# Meeting a Greasy Strip Edged with Acid: A Helical Binder on the Glycine Cleavage H Protein

Some protein surfaces ask two things of a binder at once. Here, the target's Val40, Phe41, Val63 and Val66 offer nonpolar surface to cover, while Glu43 and Glu61 beside them carry negative charge. Nearby, the backbone around Leu85 and Asp86 offers hydrogen bonds. A good partner has to satisfy all three features with one set of side chains.

The target is the bacterial glycine cleavage system H protein, which carries reaction intermediates on a lipoyl group attached to a lysine.

Target sequence: MTILNDRLYAKSHEWIKFEDDGTAAIGISDFAQHAMGGIVFVELPEIGDLLEIGKGFAEVESVKSVADIYAPVGGMVREINEELLDSPELINKDPYGMWLVKLEAITEKGELLEAAVYEQVIETEEH

The binder is a small helical protein of 81 residues.

Starting binder sequence: SRTKREIEESIEEFEEIKEWVKETKDYWEGLKKLRHLHHKVKKLLRLDPDSKKAQRLLKDLKQERRIVLGLLQEEEERESQ

Predicted complex (target, then binder):
């Protein structure tokens, strides 16, 4: 399981990477994609949608399960990763490169974990 | 209109995909076909947002995708025994 140090994590296994221009990208961690198995479908929000902390904004489907993806911050969807509409399995291959959405006008932040703390979270769940 | 014609063609394609899945039992490929059609219809709905046919088709596509996922999961469980 890979955990990158250049971004922050939610306990529900979303990652968020803030950019210098005040925008941010959101995806799911390597742990999350591994737990899901082969991803076959992703439902993404619309550009302009407002995300609220702790509410589902996207859905990921695999052979094994269906999971809601929760917003780690409040903000407006600026961009969606349309490549995932045709090739959802790319999340399995590159979970940290295959962002789901990019946000602007970020307002409020939820509980965001640094990589070391997130590592402790996933170690606990493995039990 | 062109958009309305494409919506009608997508309804026909959905029925063909369902029949194809029944005949072949290739659930993995069936899911790919349903995914591609879903996103096509979603684009058509942006062009004709009031289309009741496109709205219903998206709902039906989601239901069928869930059915086919269940069938795929059952098949994989049998093959692992």
């Amino acid at each position: 399981m890979t955990i990158l140090n250049d971004r922050l994590y939610a306990k529900s296994h979303e990652w968020i990477k803030f950019e210098d221009d005040g925008t941010a990208a959101i995806g799911i961690s390597d742990f999350a994609q591994h737990a899901m198995g082969g991803i076959v479908f992703v439902e993404l929000p619309e550009i302009g949608d407002l995300l609220e902390i702790g509410k589902g904004f996207a859905e990921v489907e695999s052979v094994k399960s269906v999971a809601d993806i929760y917003a780690p911050v409040g903000g407006m969807v600026r961009e969606i990763n349309e490549e995932l509409l045709d090739s959802p399995e790319l999340i399995n291959k590159d979970p940290y490169g295959m962002w789901l959405v990019k946000l602007e006008a970020i307002t409020e932040k939820g509980e965001l974990l640094e990589a070391a703390v997130y590592e402790q979270v996933i170690e606990t769940e493995e039990h | 209109s062109r958009t309305k014609r494409e919506i009608e063609e997508s309804i026909e394609e959905f029925e063909e995909i369902k029949e194809w899945v029944k005949e072949t039992k290739d659930y993995w490929e069936g899911l790919k076909k349903l995914r591609h059609l879903h996103h096509k219809v979603k684009k058509l709905l942006r062009l004709d947002p009031d289309s009741k046919k496109a709205q219903r088709l998206l709902k039906d596509l989601k239901q069928e995708r869930r059915i086919v996922l269940g069938l795929l999961q059952e098949e994989e469980e049998r093959e692992s025994q």

Every structure and binding outcome below was computed, not measured, and only experiments could confirm them.

In the starting model, two binder helices met the target. On helix 2, Trp28 covered Val40 and Val63. Arg35 lay against Phe41 and Pro88 and hydrogen-bonded to the backbone of Val40 and Asp86. His38 touched Phe41 and hydrogen-bonded to Glu43, His39 contacted Phe41 and Leu85, and Lys42 formed a salt bridge with Glu43. On helix 3, Arg65 and Arg66 both paired with Glu61, while Leu69 and Leu72 covered Val63. This was the first "current lead", the design each trial tried to improve.

## Trial 1: Arg35Tyr and His39Lys

This trial changed two helix 2 residues, Arg35Tyr and His39Lys, and the modelled interaction got much weaker. Arg35 had joined Phe41 and Pro88 to the backbone of Val40 and Asp86; His39 had touched Phe41 and Leu85 and hydrogen-bonded to the backbone of Leu85. The model gave no reliable placement for either replacement. Tyrosine has fewer hydrogen-bonding groups than arginine, which may have contributed, but the two effects cannot be separated. The current lead stayed the same.

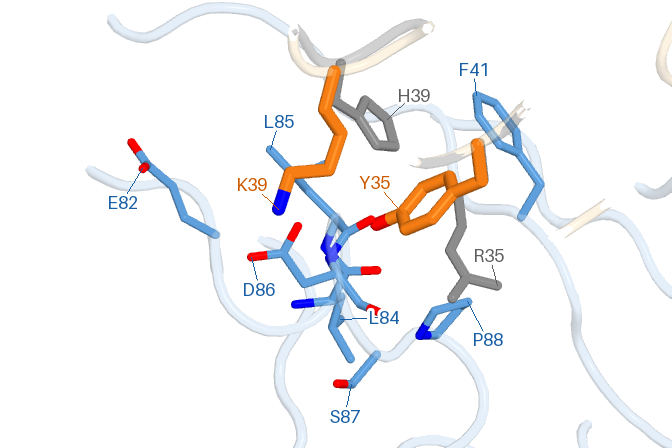
Arg35Tyr and His39Lys near the target's Phe41, Leu85, Asp86 and Pro88, with old side chains gray, new ones orange and target residues blue. Only one of the repeated predictions is pictured each time, with dashes for its possible hydrogen bonds; the discussion ignores those that don't recur across predictions.

## Trial 2: Arg35Leu and Leu72Glu

The mutations were Arg35Leu on helix 2 and Leu72Glu on helix 3. By the score, the variant was far inferior to the current lead, which was kept. Leucine cannot make the side-chain hydrogen bonds that Arg35 made to the backbone of Val40 and Asp86. Glutamate, meanwhile, put a charge where Leu72 had covered the nonpolar Val63. Either change could plausibly have hurt, and the new pose was too uncertain to show which did.

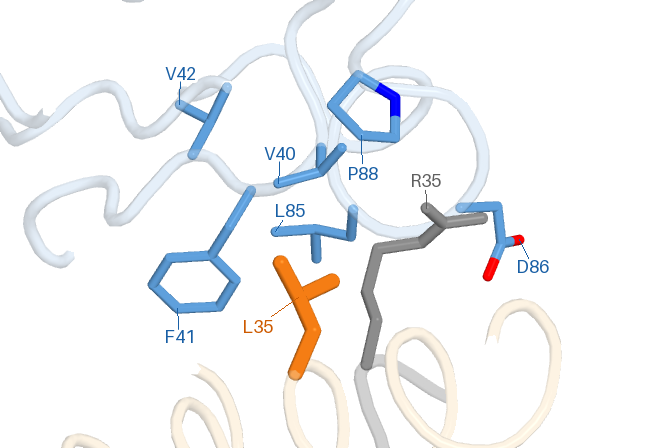
Arg35Leu near the target's Val40, Phe41, Asp86 and Pro88.

## Trial 3: His39Leu

His39Leu, a single mutation on helix 2, was computed to be unfavorable, by a plain margin. His39 had touched Phe41 and Leu85 and had also hydrogen-bonded to the backbone of Leu85. Leucine's side chain is nonpolar and cannot replace that bond, a likely reason for the loss, though its own position was not predicted with confidence. His39 remained in the current lead.

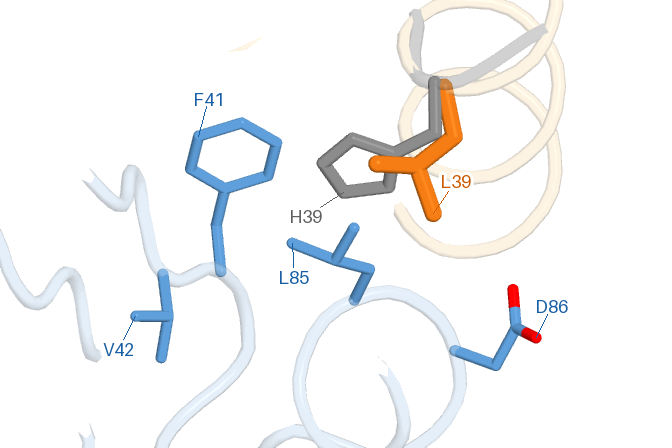
His39Leu, laid onto the earlier pose, near the target's Phe41 and Leu85.

## Trial 4: Arg35Trp and Arg66Tyr

With Arg35Trp on helix 2 and Arg66Tyr on helix 3, the modelled interaction became much weaker. Both mutations swapped a positive charge for an aromatic ring. Arg66 had formed a salt bridge with Glu61 while lying against Val66, and neutral tyrosine cannot form that salt bridge. This probably mattered, but tryptophan at position 35 may have done harm too, and neither new contact set could be trusted. Both arginines stayed.

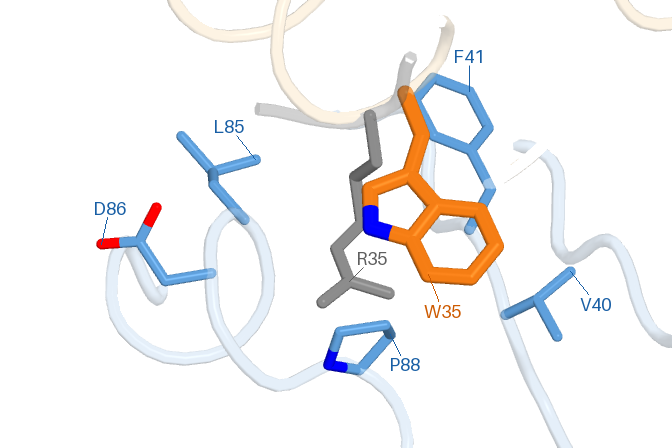
Arg35Trp near the target's Val40, Phe41, Asp86 and Pro88.

## Trial 5: Arg65Lys and Arg66Ile

Neighbouring helix 3 residues changed together here, as Arg65Lys and Arg66Ile, and the result was computed to be strongly unfavorable. In the current lead, both arginines paired with Glu61; Arg65 also touched Phe41, and Arg66 touched Val66. Lysine keeps the positive charge, but isoleucine has none to offer Glu61, a probable part of the problem. No dependable pose emerged to test that idea, and the lead was unchanged.

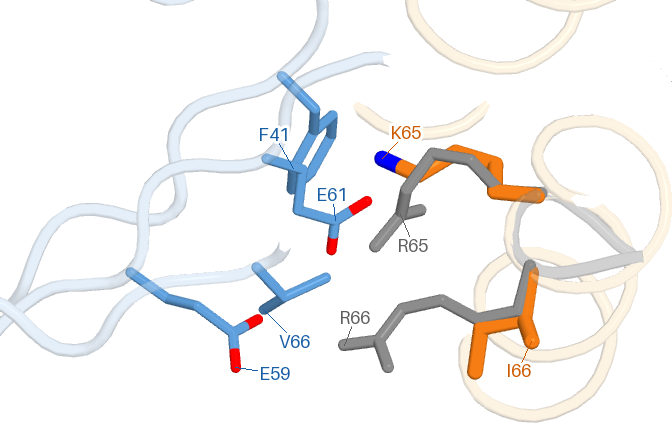
Arg65Lys and Arg66Ile, laid onto the earlier pose, near the target's Phe41, Glu61 and Val66.

## Trial 6: Arg35Lys and Arg65Thr

Arg35Lys on helix 2 was combined with Arg65Thr on helix 3. The pair scored far inferior to the current lead, so neither mutation was carried forward. Arg65 had bridged two kinds of surface, resting on Phe41 and pairing with Glu61. Threonine is short and uncharged, so it cannot keep the salt bridge, which may explain some of the drop. The share due to Arg35Lys is unknown, as neither residue was placed confidently.

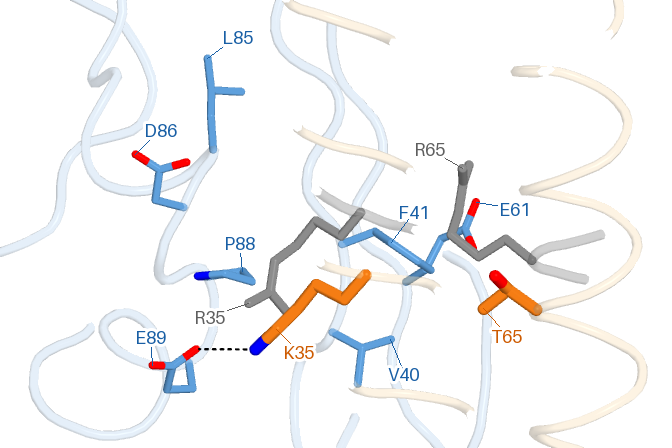
Arg35Lys and Arg65Thr near the target's Phe41, Glu61, Asp86 and Pro88.

## Trial 7: His38Gln and Lys42Tyr

Two helix 2 residues facing Glu43 were replaced, through His38Gln and Lys42Tyr. The modelled interaction weakened greatly. His38 had touched Phe41 and hydrogen-bonded to Glu43, while Lys42 had supplied a salt bridge to the same glutamate. Tyrosine carries no positive charge to balance that acid, a reasonable suspect, although His38Gln may share the blame. The model was unsure where the new side chains sat. His38 and Lys42 were retained.

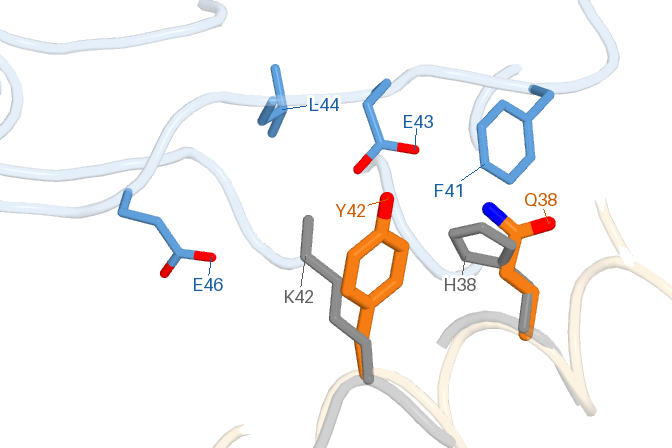
His38Gln and Lys42Tyr, laid onto the earlier pose, near the target's Phe41, Glu43 and Glu46.

## Trial 8: Arg66Asn

Arg66Asn, made alone on helix 3, was computed to be very unfavorable. Because nothing else changed, the loss belongs to this substitution. Arg66 had paired with Glu61 and lain against Val66. Asparagine is shorter and neutral, so it cannot form the salt bridge, and this likely accounts for at least part of the damage. Its actual contacts remained unresolved. The current lead kept Arg66.

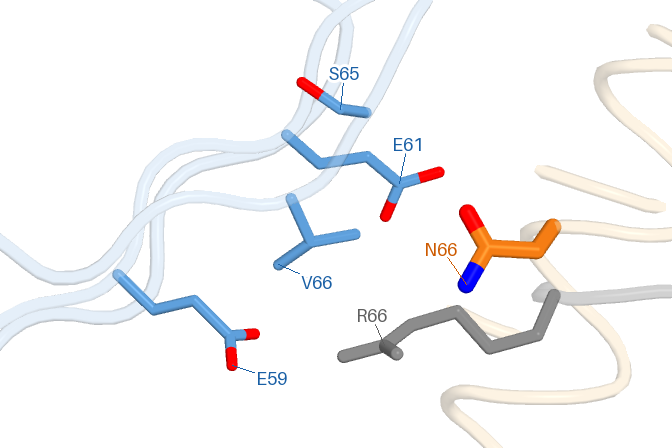
Arg66Asn near the target's Glu61, Ser65 and Val66.

## Trial 9: Arg35Lys and Glu76Asp

Arg35Lys on helix 2 came with Glu76Asp on helix 3, and the variant was inferior by the score, plainly but not drastically. This time the interface could be read. Lys35 still touched Phe41 and hydrogen-bonded to the backbone of Asp86, but it lost Arg35's contact with Pro88 and its bond to the backbone of Val40. Position 76 had only grazed Val63, and Asp76 made no lasting contact. The thinner set of contacts at position 35 is the likelier cause, though the pairing leaves doubt. The lead did not change.

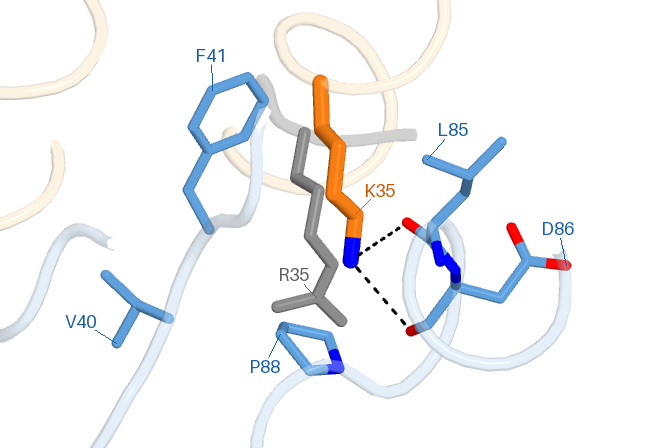
Arg35Lys near the target's Val40, Phe41, Asp86 and Pro88.

## Trial 10: Leu71Phe and Leu72Ile

Two adjacent helix 3 mutations, Leu71Phe and Leu72Ile, made the modelled interaction stronger, by a plain margin. Both were carried forward into a new current lead. Their own contacts do not explain the gain: residue 71 had no steady target contact before or after, and Ile72 lost the hold Leu72 had on Val63. Elsewhere, the binder's Leu31 now covered Val40, and Arg66 hydrogen-bonded to the backbone of Val63. A small shift in how the helices sat might link these changes, but the mutations were not tested apart.

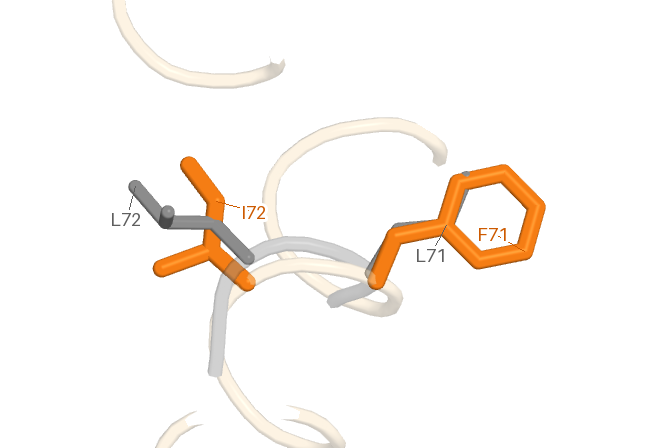
Leu71Phe and Leu72Ile, with the old binder laid onto the new pose and no target residue close enough to be drawn.

## Trial 11: Arg46Asn and Arg65Lys

The mutations were Arg46Asn, near the end of helix 2, and Arg65Lys on helix 3. Together they were computed to be far less favorable than the current lead, which stood. Arg46 had touched Glu46 and formed a salt bridge with Asp49, and Arg65 had held Phe41 and Glu61. Neutral asparagine cannot replace the first salt bridge, which may be one cause. Lysine keeps its charge at position 65, but no trustworthy pose showed whether it still reached Glu61.

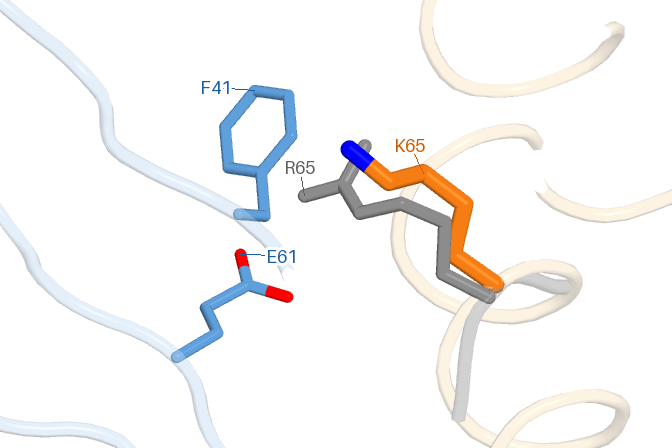
Arg65Lys, laid onto the earlier pose, near the target's Phe41 and Glu61.

## Trial 12: His39Asn

His39Asn was a lone mutation on helix 2. It proved superior by the score, by a plain margin, and became part of the current lead. His39 had been resting on Phe41 and Leu85; Asn39 instead hydrogen-bonded to the backbone of Leu85. A small polar side chain appears to suit this spot, where nonpolar leucine had not. Trp28 also gained contact with Val63, but the improvement came despite losses: Arg35's bond to the backbone of Val40, Arg46's salt bridge with Asp49, and Arg66's bond to the backbone of Val63.

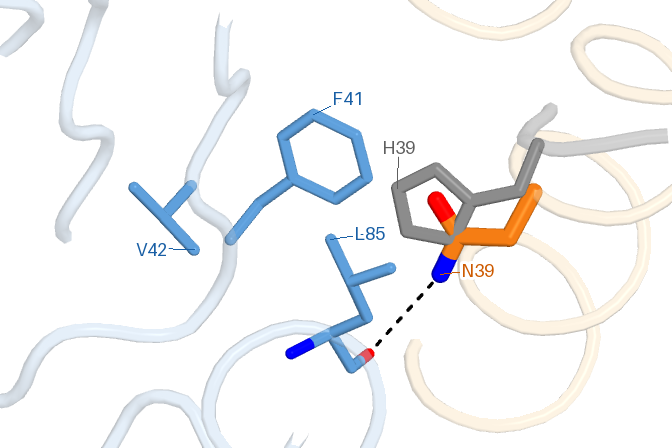
His39Asn near the target's Phe41 and Leu85.

## Trial 13: Arg65Gln and Leu69Glu

On helix 3, Arg65Gln and Leu69Glu were introduced together, and the modelled interaction became far weaker. Arg65 had been touching Phe41 and pairing with Glu61; Leu69 had been covering Val40, Ser62 and Val63. Glutamine gives up the positive charge, and glutamate adds a negative one to a site already rich in acids. Both changes run against the target's charge, a likely reason for the fall, but the new contacts were not reliably modelled. The lead remained in place.

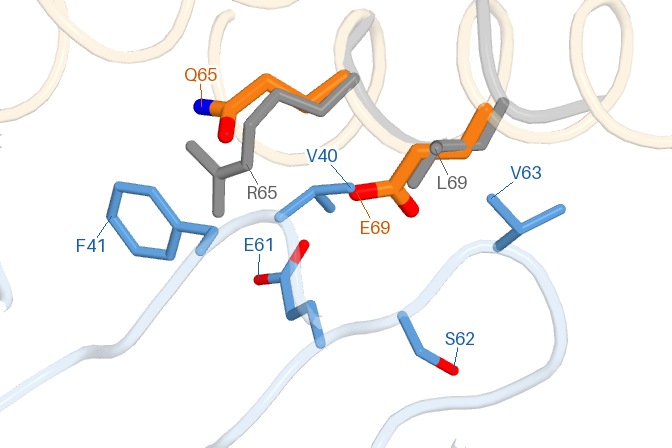
Arg65Gln and Leu69Glu, laid onto the earlier pose, near the target's Val40, Phe41, Glu61 and Val63.

## Trial 14: Arg35Met

Arg35Met tested position 35 by itself, and the outcome was computed to be heavily unfavorable. The pose was clear enough to compare. Arg35 had touched Phe41 and Pro88 while hydrogen-bonding to the backbone of Leu85 and Asp86. Met35 still lay against Phe41, Asp86 and Pro88, but the hydrogen bonds were gone. Losing them is the probable cause, since nonpolar contact survived and Lys42 even gained a salt bridge with Glu46. Arg35 was kept.

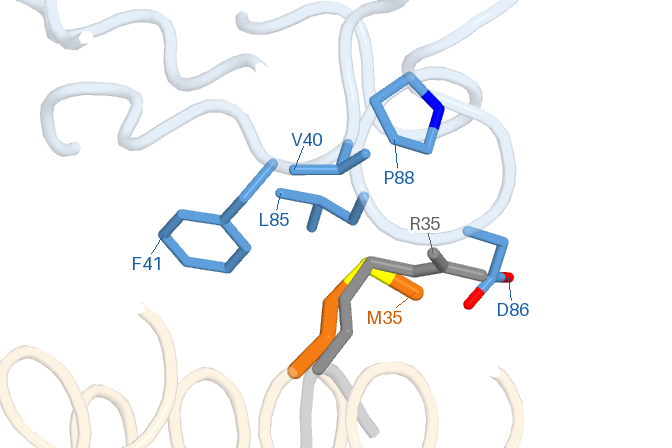
Arg35Met near the target's Phe41, Leu85, Asp86 and Pro88.

## Trial 15: Arg56Gln and Leu69Ser

Arg56Gln and Leu69Ser, both on helix 3, gave a modelled interaction that was much stronger. Both entered the current lead. Residue 56 had no steady target contact in either version. Leu69 had covered Val40, Ser62 and Val63, whereas the smaller Ser69 touched only Val63. That loss does not explain the gain. New contacts appeared elsewhere: Lys42 with Glu46, Arg66 with the backbone of Val63, and Gln73 with Lys64. Credit cannot be divided between the two mutations.

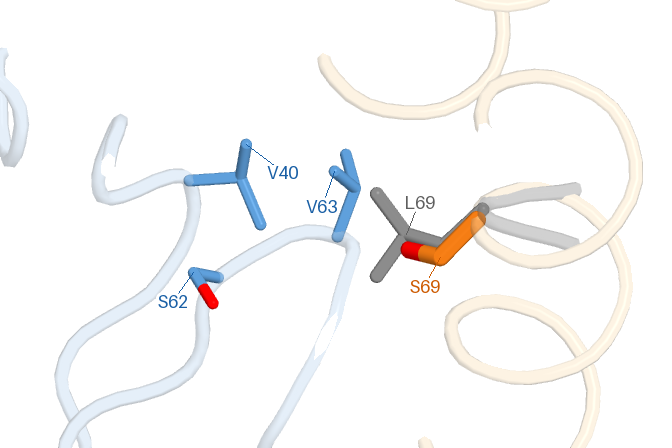
Leu69Ser near the target's Val40, Ser62 and Val63.

## Trial 16: Arg46His and Arg65Met

Arg46His on helix 2 and Arg65Met on helix 3 left the variant far inferior by the score. Arg46 had been touching and pairing with Glu46, but His46 only brushed it. Met65 kept the contact with Phe41 and lost the salt bridge with Glu61. Lys62 picked up salt bridges with Glu43 and Glu61, yet His38 lost its bond to Glu43 and Lys42 lost its hold on both Glu43 and Glu46. The weakened charge pairing probably outweighed the gains. Neither mutation was kept.

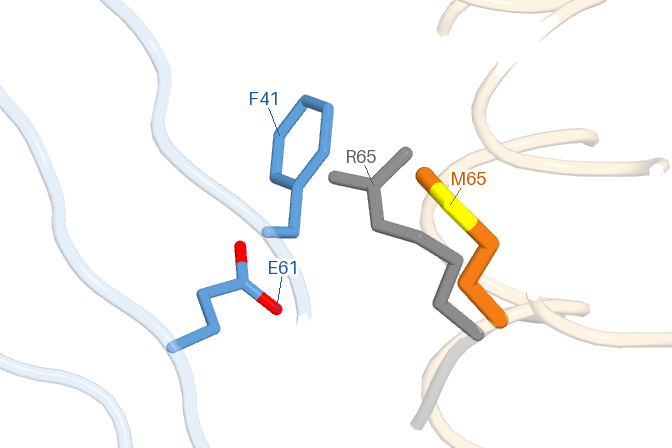
Arg65Met near the target's Phe41 and Glu61.

## Trial 17: His38Ser and Arg65Gly

This trial joined His38Ser on helix 2 with Arg65Gly on helix 3, and it was computed to be severely unfavorable. His38 had touched Phe41 and hydrogen-bonded to Glu43; Arg65 had also touched Phe41 while pairing with Glu61. Serine is much smaller than histidine, and glycine has no side chain at all, so reduced cover over Phe41 is a plausible cause. The prediction could not fix the new arrangement, and the current lead stayed.

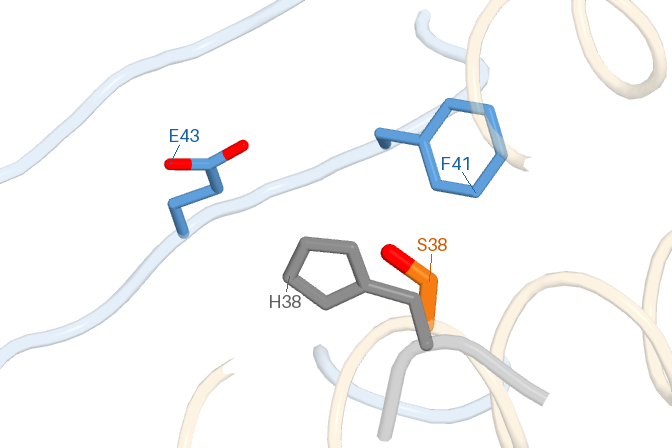
His38Ser near the target's Phe41 and Glu43.

## Trial 18: Asn39Arg and Ile72Val

Asn39Arg on helix 2 was paired with Ile72Val on helix 3, and the modelled interaction weakened sharply. Asn39 had touched Leu85 and hydrogen-bonded to its backbone, and Ile72 had been covering Val63. Arginine is far bulkier than asparagine and charged, so it may not fit where the small side chain did. Valine is only slightly smaller than isoleucine, but its part cannot be excluded, and the pose was unclear. Asn39 and Ile72 remained.

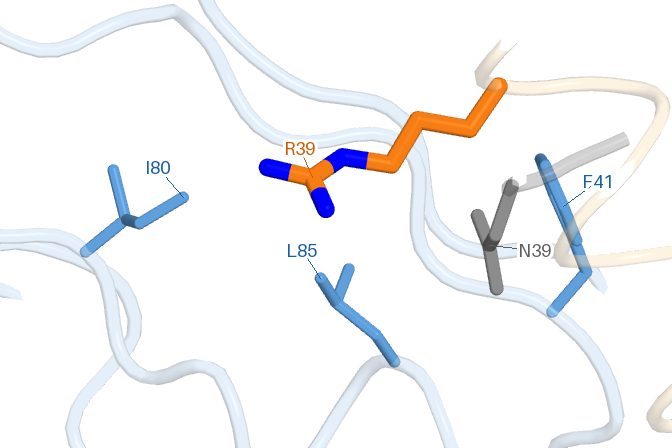
Asn39Arg near the target's Phe41, Ile80 and Leu85.

## The final design

The best design overall was the lead set in Trial 15, predicted to bind far better than the start. It carried His39Asn, Arg56Gln, Leu69Ser, Leu71Phe and Leu72Ile.

Final binder sequence: SRTKREIEESIEEFEEIKEWVKETKDYWEGLKKLRHLHNKVKKLLRLDPDSKKAQQLLKDLKQERRIVSGFIQEEEERESQ

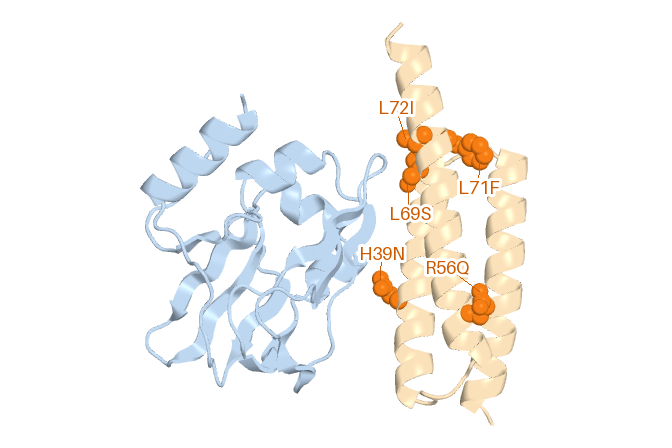
The whole final complex, with the target pale blue, the binder pale orange and the changed side chains shown as orange spheres.

## What this target wants from a binder

The predictions favor arginine at position 35, where it can cover Phe41 and Pro88 and hydrogen-bond to the backbone of Leu85 and Asp86. Every replacement tried there fared worse, and methionine, tested alone, showed that nonpolar contact was not enough. Arginine is also favored at position 66, facing Glu61 and Val66: asparagine failed there by itself.

Arginine at 65, touching Phe41 and pairing with Glu61, looks equally valuable, as does positive charge at 42 and 46 near Glu43 and Glu46. His38 seems worth keeping for Phe41 and Glu43. Changes at these four positions were only tested in pairs, so their separate importance is less certain.

At position 39, the model favors a small, polar asparagine that bonds to the backbone of Leu85. Leucine was worse alone, and lysine and arginine appeared only in pairs that failed. Around Val63, serine at 69 and isoleucine at 72 belong to the best design, though each arrived with a partner. Glutamate at either position came in a failing pair, so added negative charge there is best avoided.

The broad lesson is to cover the nonpolar strip without giving up the positive charges that answer its acidic edge, or the polar groups that reach the backbone.